The target is a DUF6950 domain-containing protein from Hyphomicrobiales, or possibly one domain of it. The binding site centres on a helix near its N-terminus, bordered by loops, a strand and part of another helix. The binder is an antibody Fv. Every structure and binding effect described here is computed, and none has been measured.

Target sequence: MRIKGWERELRLVVEKHIALPSAYGISDCYIIADDAVEAVTGKRMFTGARGYRTAAGAAKKLRKRGFLTVADAFAARFAEIPAMMAQRGDIGVIHQPNGDVTGGVFTGLGFFTRDGDRAVFLPCTDVARAFRVD

Starting design: VH: QVQLQQPGAELVKPGASVKLSCKASGYLSIIIDMNWVKQRPGQGLEWIGNVDLLFDEINYNEKFKNKATLTVDTSSSTAYMQLSSLTSDDSAFYYCVRFFDLETSYWGQGTLVTVSA VL: EIVMTQAAPSVPVTPGESVSISCRSSKSLLDAFGYNQLNWFLQRPGQSPQLLIYRASNLASGVPDRFSGSGSETAFTLRTSRVEAEDVGVYYCMQDVDDTYTFGSGTKLELK

The two are predicted to dock like this:
Amino acid sequence: MRIKGWERELRLVVEKHIALPSAYGISDCYIIADDAVEAVTGKRMFTGARGYRTAAGAAKKLRKRGFLTVADAFAARFAEIPAMMAQRGDIGVIHQPNGDVTGGVFTGLGFFTRDGDRAVFLPCTDVARAFRVD
Amino acid sequence: QVQLQQPGAELVKPGASVKLSCKASGYLSIIIDMNWVKQRPGQGLEWIGNVDLLFDEINYNEKFKNKATLTVDTSSSTAYMQLSSLTSDDSAFYYCVRFFDLETSYWGQGTLVTVSA
Amino acid sequence: EIVMTQAAPSVPVTPGESVSISCRSSKSLLDAFGYNQLNWFLQRPGQSPQLLIYRASNLASGVPDRFSGSGSETAFTLRTSRVEAEDVGVYYCMQDVDDTYTFGSGTKLELK
């Protein structure tokens, strides 16, 4: 269930990550989605999933929980929905051409995620899988 | 440079309209929302309204709902406020503001609108 | 809907004194996340307002630690210790718990 005032909290998440450079464990595709989940529901997705500082550390946190990608983590926590049915505050993933799976959150400006050094809003039609956050 | 840039002054005639601009730069150039605030000389601050692009909403203080029209051009990183049917009561400073970067806020320098026959 | 009241329109102070400025709201500013959504701004003469305190008690970036905020729900206080000349200006409280934002009427801090 979404907490009253989650919209303001999600705006603060977006403002925070726009101001930050890409950095594993600080502002990356998992942290953006997890911050969004906390804004919407009041709770992070998984206890102890943060605290990494590198791509290898991030991958280790996922594998320790039996996940290959962030999409697996999202699916373990939330119901998957058709991407076209996603609402602002729902999370999802984009499949990169190189096979990477990039997480983010749906907003009225687009799908908010990381692309290189920057936080960006991508077309929501680029989202491969979506998950209902409630 | 992370800032909101506004023209310094606008001189307008009663009954006319004016469109005030607010250009965001630095990381603010990705406009998430934009607020507008009125301040008559020597008086307090009044919130006019905002455009909230994350939720596709435009919210107005009821006092200004028939006076102000708020828009954002995301491609130019510029927010606009149009004031219509100007009277002397509209003579004031008008600020654009991004209130909610968690630990700070960004204010434009303000545009002084003077309504004079 | 929410009325913000700053009872004192001005407060004269001597440099080096401590001063408190009060703000009251007609409704509780406590949100469902447990935050008091009350902010304090300072407008120095000829300048745009500057955020001093957010969520009742958190110091904004770059603000000297002689400023502090306290209060909960409907009653809030901004305090500044060892007042300096640069602290002269008008202090506004602002609520942001609802879809609209409301400023208090302002309290002018004047050096004597």

Numbering runs sequentially along each chain and follows no antibody scheme. Binder residues are marked VH or VL, and unmarked residues belong to the target. Each mutant is made from, and compared with, the best design so far.

Suppose VH D101S were introduced into CDR-H3. What would happen to predicted binding?

Result: It would likely improve. The aspartate only grazes E15, whereas the serine forms a hydrogen bond with it. Nearby, VH I32 trades contact with I18 for contact with L109. The gain probably comes from replacing a negative charge beside a glutamate with a small, neutral hydrogen-bond donor. The mutation is carried forward.

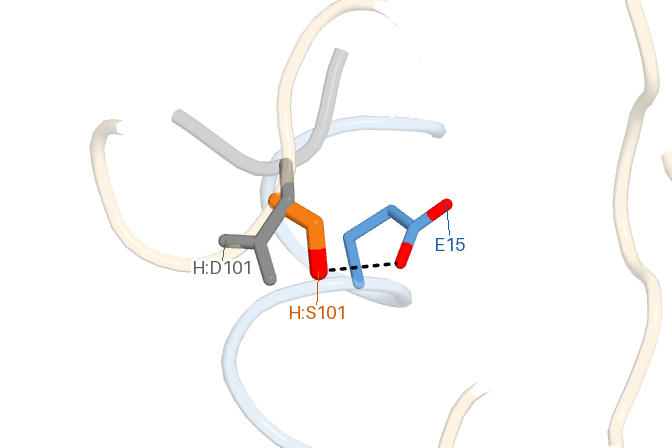
VH D101S beside E15, with the old side chain in gray, the new one in orange and the target in blue. The close-ups each come from a single predicted structure, whose polar contacts are dashed; the text counts only contacts that most of the models share.

Is VH F55R/VL F33M, in CDR-H2 and CDR-L1, predicted to weaken the interaction?

Result: Yes, the modelled interaction weakens. VH F55 rests against W6, E7, L10 and R88, but the arginine keeps only E7. VL F33 covers I3, G5, W6, E9 and A39, but the methionine reaches only I3 and E9. The salt bridges from VH D52 to R11 and from VH D56 to R88 also disappear. Both flat rings seem to fit better than flexible chains, though their shares of the loss cannot be separated. Neither mutation is kept.

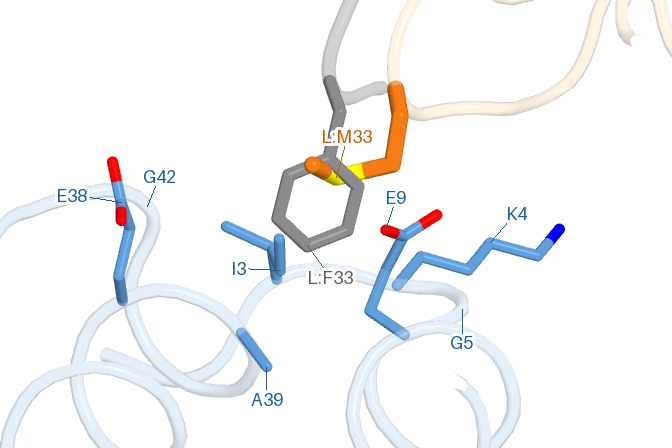
VL F33M with target residues including I3, G5, E9 and A39.

Is the VH L54Q/VL D96Q mutant, altered in CDR-H2 and CDR-L3, expected to bind worse than the best design so far?

Result: Yes, far worse, and the prediction no longer settles on a reliable binding pose. Before the change, VH L54 nestles among R11, V14, T107, L109 and F121, with backbone hydrogen bonds to R88 and G108. VL D96 merely brushes R8. A polar amide in the leucine's largely hydrophobic pocket is the likelier cause, but the two mutations are not tested apart. Both are dropped.

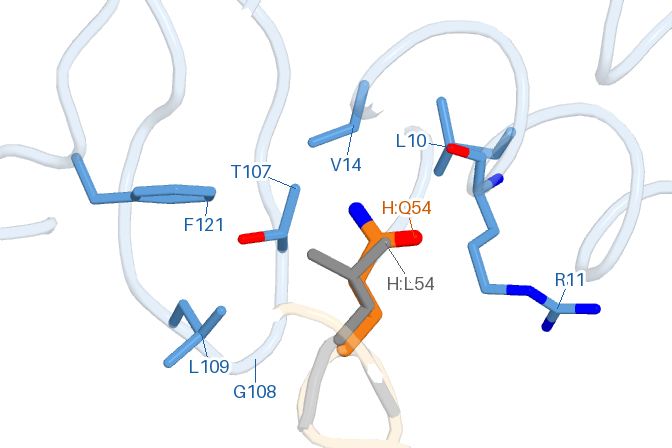
VH L54Q laid onto the earlier design's pose, among L10, R11, V14, T107, G108, L109 and F121.

Would VL D31P, in CDR-L1, be considered an affinity-maturing change in the model?

Result: No, it sharply erodes predicted affinity. The aspartate lies near the like-charged E9, so removing it might seem helpful. Yet the proline scarcely reaches K4, and the neighbouring VL F33 loses G5, W6 and E9. A new contact between VH F100 and L12 does not compensate. Proline restricts the backbone and probably reshapes the loop that presents the aromatic ring. The aspartate stays.

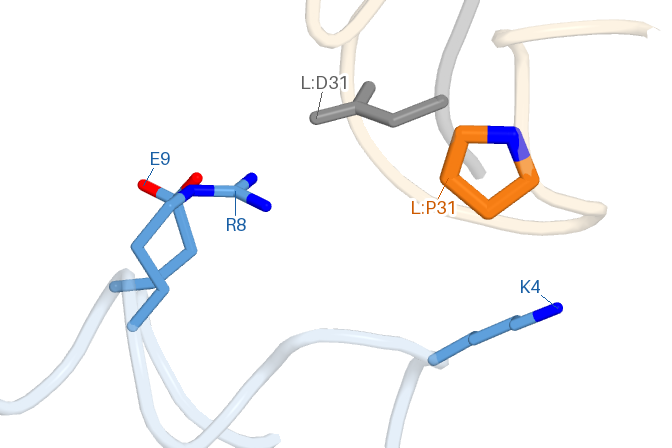
VL D31P near K4, R8 and E9.

Would VH F55Y, in CDR-H2, be a predicted step backward for this binder?

Result: Yes, modelled binding worsens. The tyrosine retains W6, E7 and R88 and adds a hydrogen bond to the backbone of E7, but it loses L10. The hydroxyl may keep the ring from settling against that leucine, a cost the new bond does not appear to repay. The phenylalanine is retained.

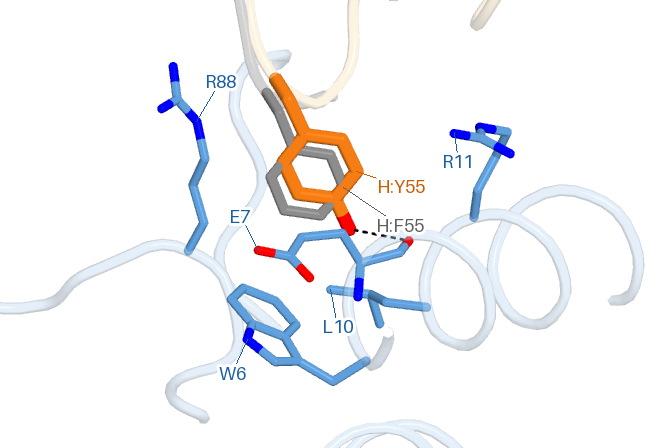
VH F55Y among W6, E7, L10, R11 and R88.

Suppose CDR-H1 carried VH I30R. How would predicted binding respond?

Result: It would probably weaken. The isoleucine lies against I18 and F121, while the arginine makes only glancing contact with I18. VH Y27 also comes away from I18 and A19. A long, charged side chain seems a poor match for this nonpolar patch, and the mutation is set aside.

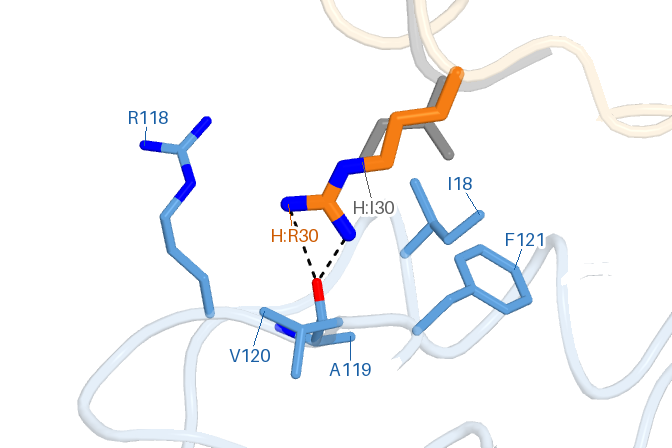
VH I30R near I18, A119 and F121.

Does VH D52L, in CDR-H2, weaken the modelled interaction?

Result: No, the interaction is predicted to tighten. The aspartate's salt bridge with R11 is lost, and the leucine makes no lasting contact with the target. The only added contact is a closer fit of VH S101 against E15, so the contacts do not really explain the gain. One possibility is that the bridge is dispensable because VH D33 can also pair with R11. VH D52L joins VH D101S in the best design so far.

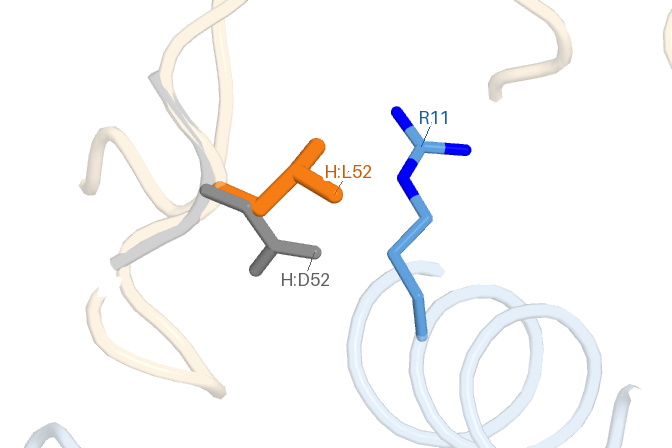
VH D52L beside R11.

Is VH D56Y/S101Y, spanning CDR-H2 and CDR-H3, worse at binding in the prediction than the best design so far?

Result: Yes, it is computed to be worse. VH Y56 lies against R88 and G108 and hydrogen bonds to the G108 backbone, but it gives up the salt bridge with R88. VH Y101 still touches E15 but lacks the serine's hydrogen bond. In CDR-H1, VH Y27 loses I18 and VH I30 loses F121. Added bulk seems a poor exchange for well-matched polar partners, although either mutation could be responsible. Neither is carried forward.

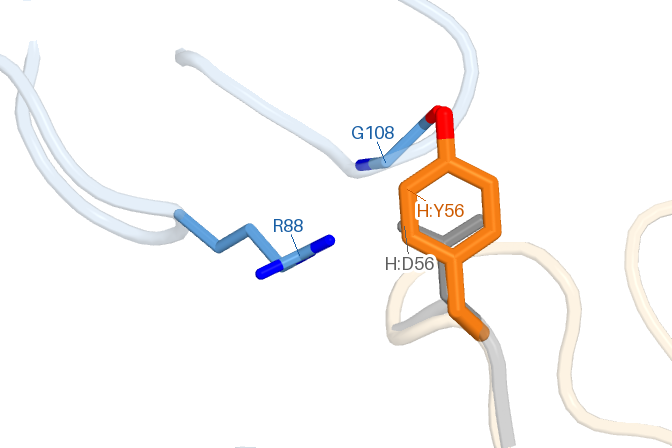
VH D56Y next to R88 and G108.

Would VL R55K/D96N, in CDR-L2 and CDR-L3, be expected to mature affinity?

Result: No, predicted affinity stays about flat. The lysine preserves the salt bridge with E9 and avoids the arginine's close approach to the like-charged R8. The asparagine only skims R8, where the aspartate makes a hydrogen bond involving the backbone. Elsewhere, VL F33 gains G42 and VL Y35 gains E9, while VH E57 moves near the like-charged E7. These changes may offset one another or simply matter little. The best design so far is unchanged.

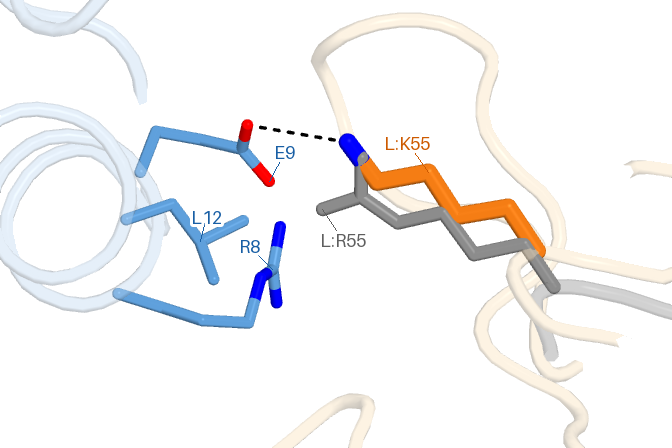
VL R55K near R8, E9 and L12.

Would VH L53N, in CDR-H2, set this binder back in the model?

Result: Yes, predicted binding worsens greatly. Both the leucine and the asparagine touch L109, and the visible changes lie in CDR-H1. There, VH I32 loses V14 and E15 and VH I30 loses I18, as VH L28 and VH I31 move onto the target. The leucine may both offer L109 a nonpolar partner and help hold the adjacent loop in place. The mutation is discarded.

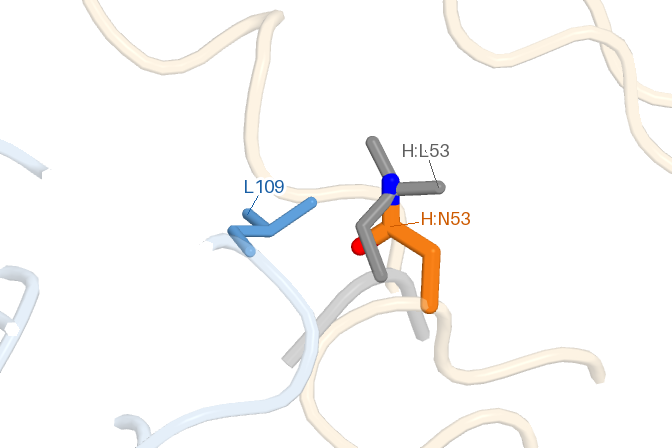
VH L53N against L109.

Suppose the same position took VH L53R instead. What would happen to predicted binding?

Result: It would probably weaken a great deal. The arginine also reaches L109, but VH I32 again loses V14 and E15, and VH Y27 loses A19. VH I31 shifts onto V14, I18 and L109. A short polar residue and a long charged one disturb CDR-H1 in similar ways, which supports a structural role for the hydrophobic leucine. VH L53 remains.

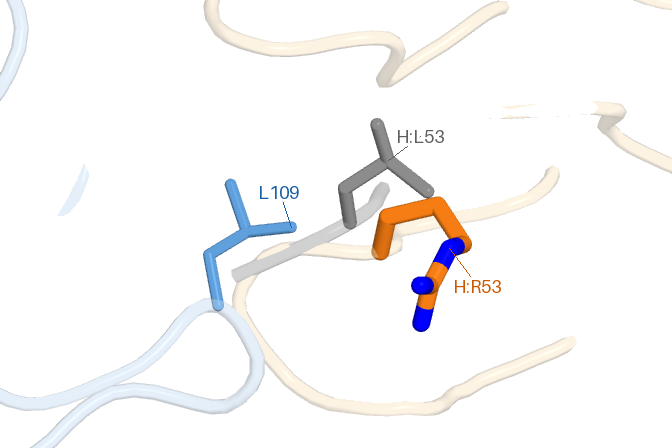
VH L53R against L109.

Is VH F99Y/VL V97L, in CDR-H3 and CDR-L3, expected to loosen the interaction?

Result: Yes, the computed interaction is weaker. VH F99 makes a backbone hydrogen bond to R11, whereas the tyrosine has only faint contact with R11 and E15. VL L97 gains a backbone hydrogen bond to R8, which the valine hardly reaches. CDR-H3 rearranges: VH F100 moves onto E15 and A19, VH L102 swaps A19 for L12, and VH S101 loses its hold on E15 altogether. That last loss is a plausible cause, but it cannot be assigned to either mutation alone. Both are left behind.

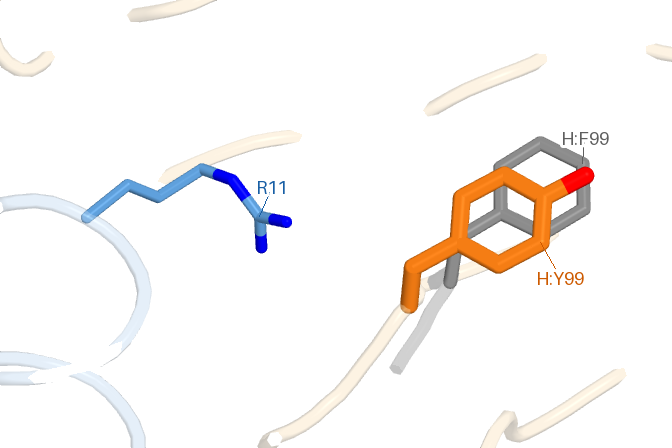
VH F99Y beside R11.

Is the VH E57K/VL F33Y mutant, changed in CDR-H2 and CDR-L1, a worse predicted binder than the best design so far?

Result: No, it is predicted to be better. The glutamate has no stable partner on the target, while the lysine forms a salt bridge with E7. The tyrosine keeps the phenylalanine's contacts with I3, G5, W6, E9 and A39 and adds a hydrogen bond to the A39 backbone. VH D56 also sits more snugly against R88. Each mutation adds a polar interaction without sacrificing packing, so either or both may contribute. The pair is carried forward.

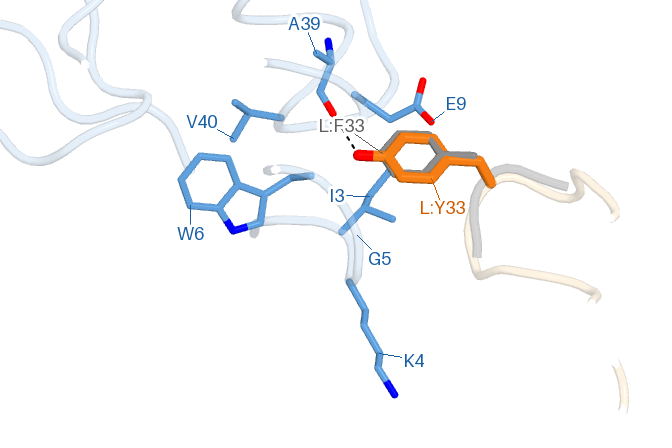
VL F33Y among target residues including I3, G5, W6, E9 and A39.

Would VH Y27F, in CDR-H1, count as affinity-maturing in the prediction?

Result: No, modelled affinity is about the same. The tyrosine touches I18 and A19, and the phenylalanine keeps only A19. Elsewhere, VL D99 gains a salt bridge with R11. The hydroxyl appears to matter little here, unless that new bridge masks its loss. The tyrosine stays.

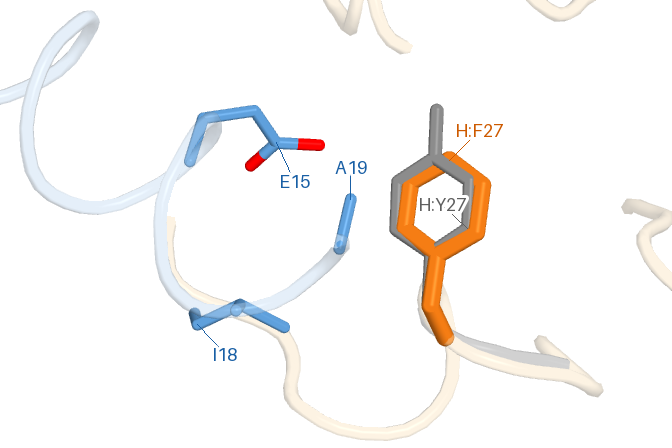
VH Y27F near E15, I18 and A19.

Would VH I30V/F55Y, in CDR-H1 and CDR-H2, be a step backward for predicted binding?

Result: Yes, binding is expected to worsen. The shorter valine keeps I18 but no longer reaches F121. The tyrosine keeps E7 and R88 but loses W6 and L10. The salt bridge from VH K57 to E7 also goes, as do the packing of VH D56 against R88 and of VL Y33 against G5. VH F55Y is unfavorable alone in an earlier design, so it probably contributes, while the valine's own effect is unknown. Neither is kept.

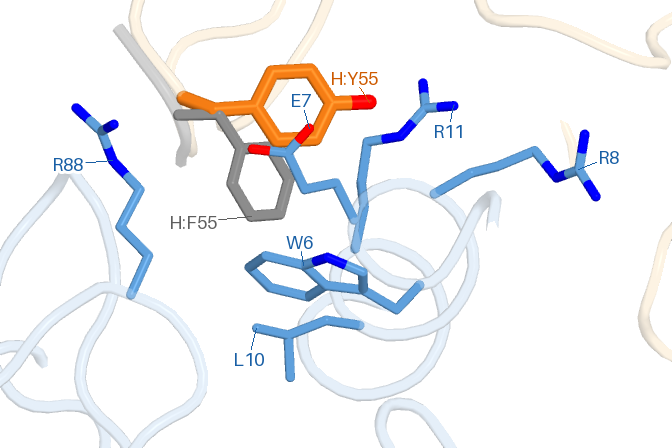
VH F55Y with target residues including W6, E7, L10 and R88.

The best design overall carries VH D52L/E57K/D101S and VL F33Y. It is predicted to bind far better than the starting design, and its interface is modelled with confidence.

Final design: VH: QVQLQQPGAELVKPGASVKLSCKASGYLSIIIDMNWVKQRPGQGLEWIGNVLLLFDKINYNEKFKNKATLTVDTSSSTAYMQLSSLTSDDSAFYYCVRFFSLETSYWGQGTLVTVSA VL: EIVMTQAAPSVPVTPGESVSISCRSSKSLLDAYGYNQLNWFLQRPGQSPQLLIYRASNLASGVPDRFSGSGSETAFTLRTSRVEAEDVGVYYCMQDVDDTYTFGSGTKLELK

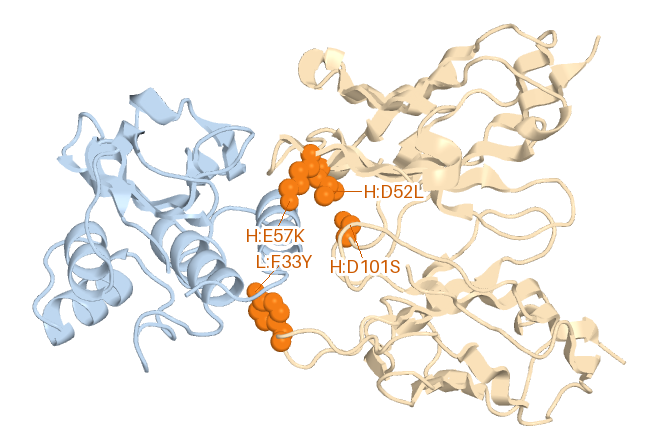
The whole final complex, with the target in pale blue, the binder in pale orange and the side chains that differ from the start as orange spheres.

For this target, the predictions favor hydrophobic cover over V14, I18, L109 and F121, supplied by VH I30, I32, L53 and L54. They also favor aromatic rings on the N-terminal part of the site: phenylalanine at VH 55, where it reaches W6 and L10, and a ring at VL 33, where tyrosine can also bond to the A39 backbone. At VH 27, tyrosine and phenylalanine do about equally well.

Around these contacts, the favored design matches the target's charges. VH D33 pairs with R11, VH D56 with R88, VH K57 with E7, VH R98 with E15, VL D31 with R8 and VL R55 with E9. A small hydrogen-bond donor at VH 101 suits E15. Not every salt bridge is worth keeping, since leucine is preferred to aspartate at VH 52.

The predictions argue against polar or charged residues at VH 53, arginine at VH 30, tyrosine at VH 55 and proline at VL 31. With less certainty, because the evidence comes from paired mutations, they also discourage glutamine at VH 54, flexible chains in place of the rings at VH 55 and VL 33, and tyrosine at VH 56, 99 or 101.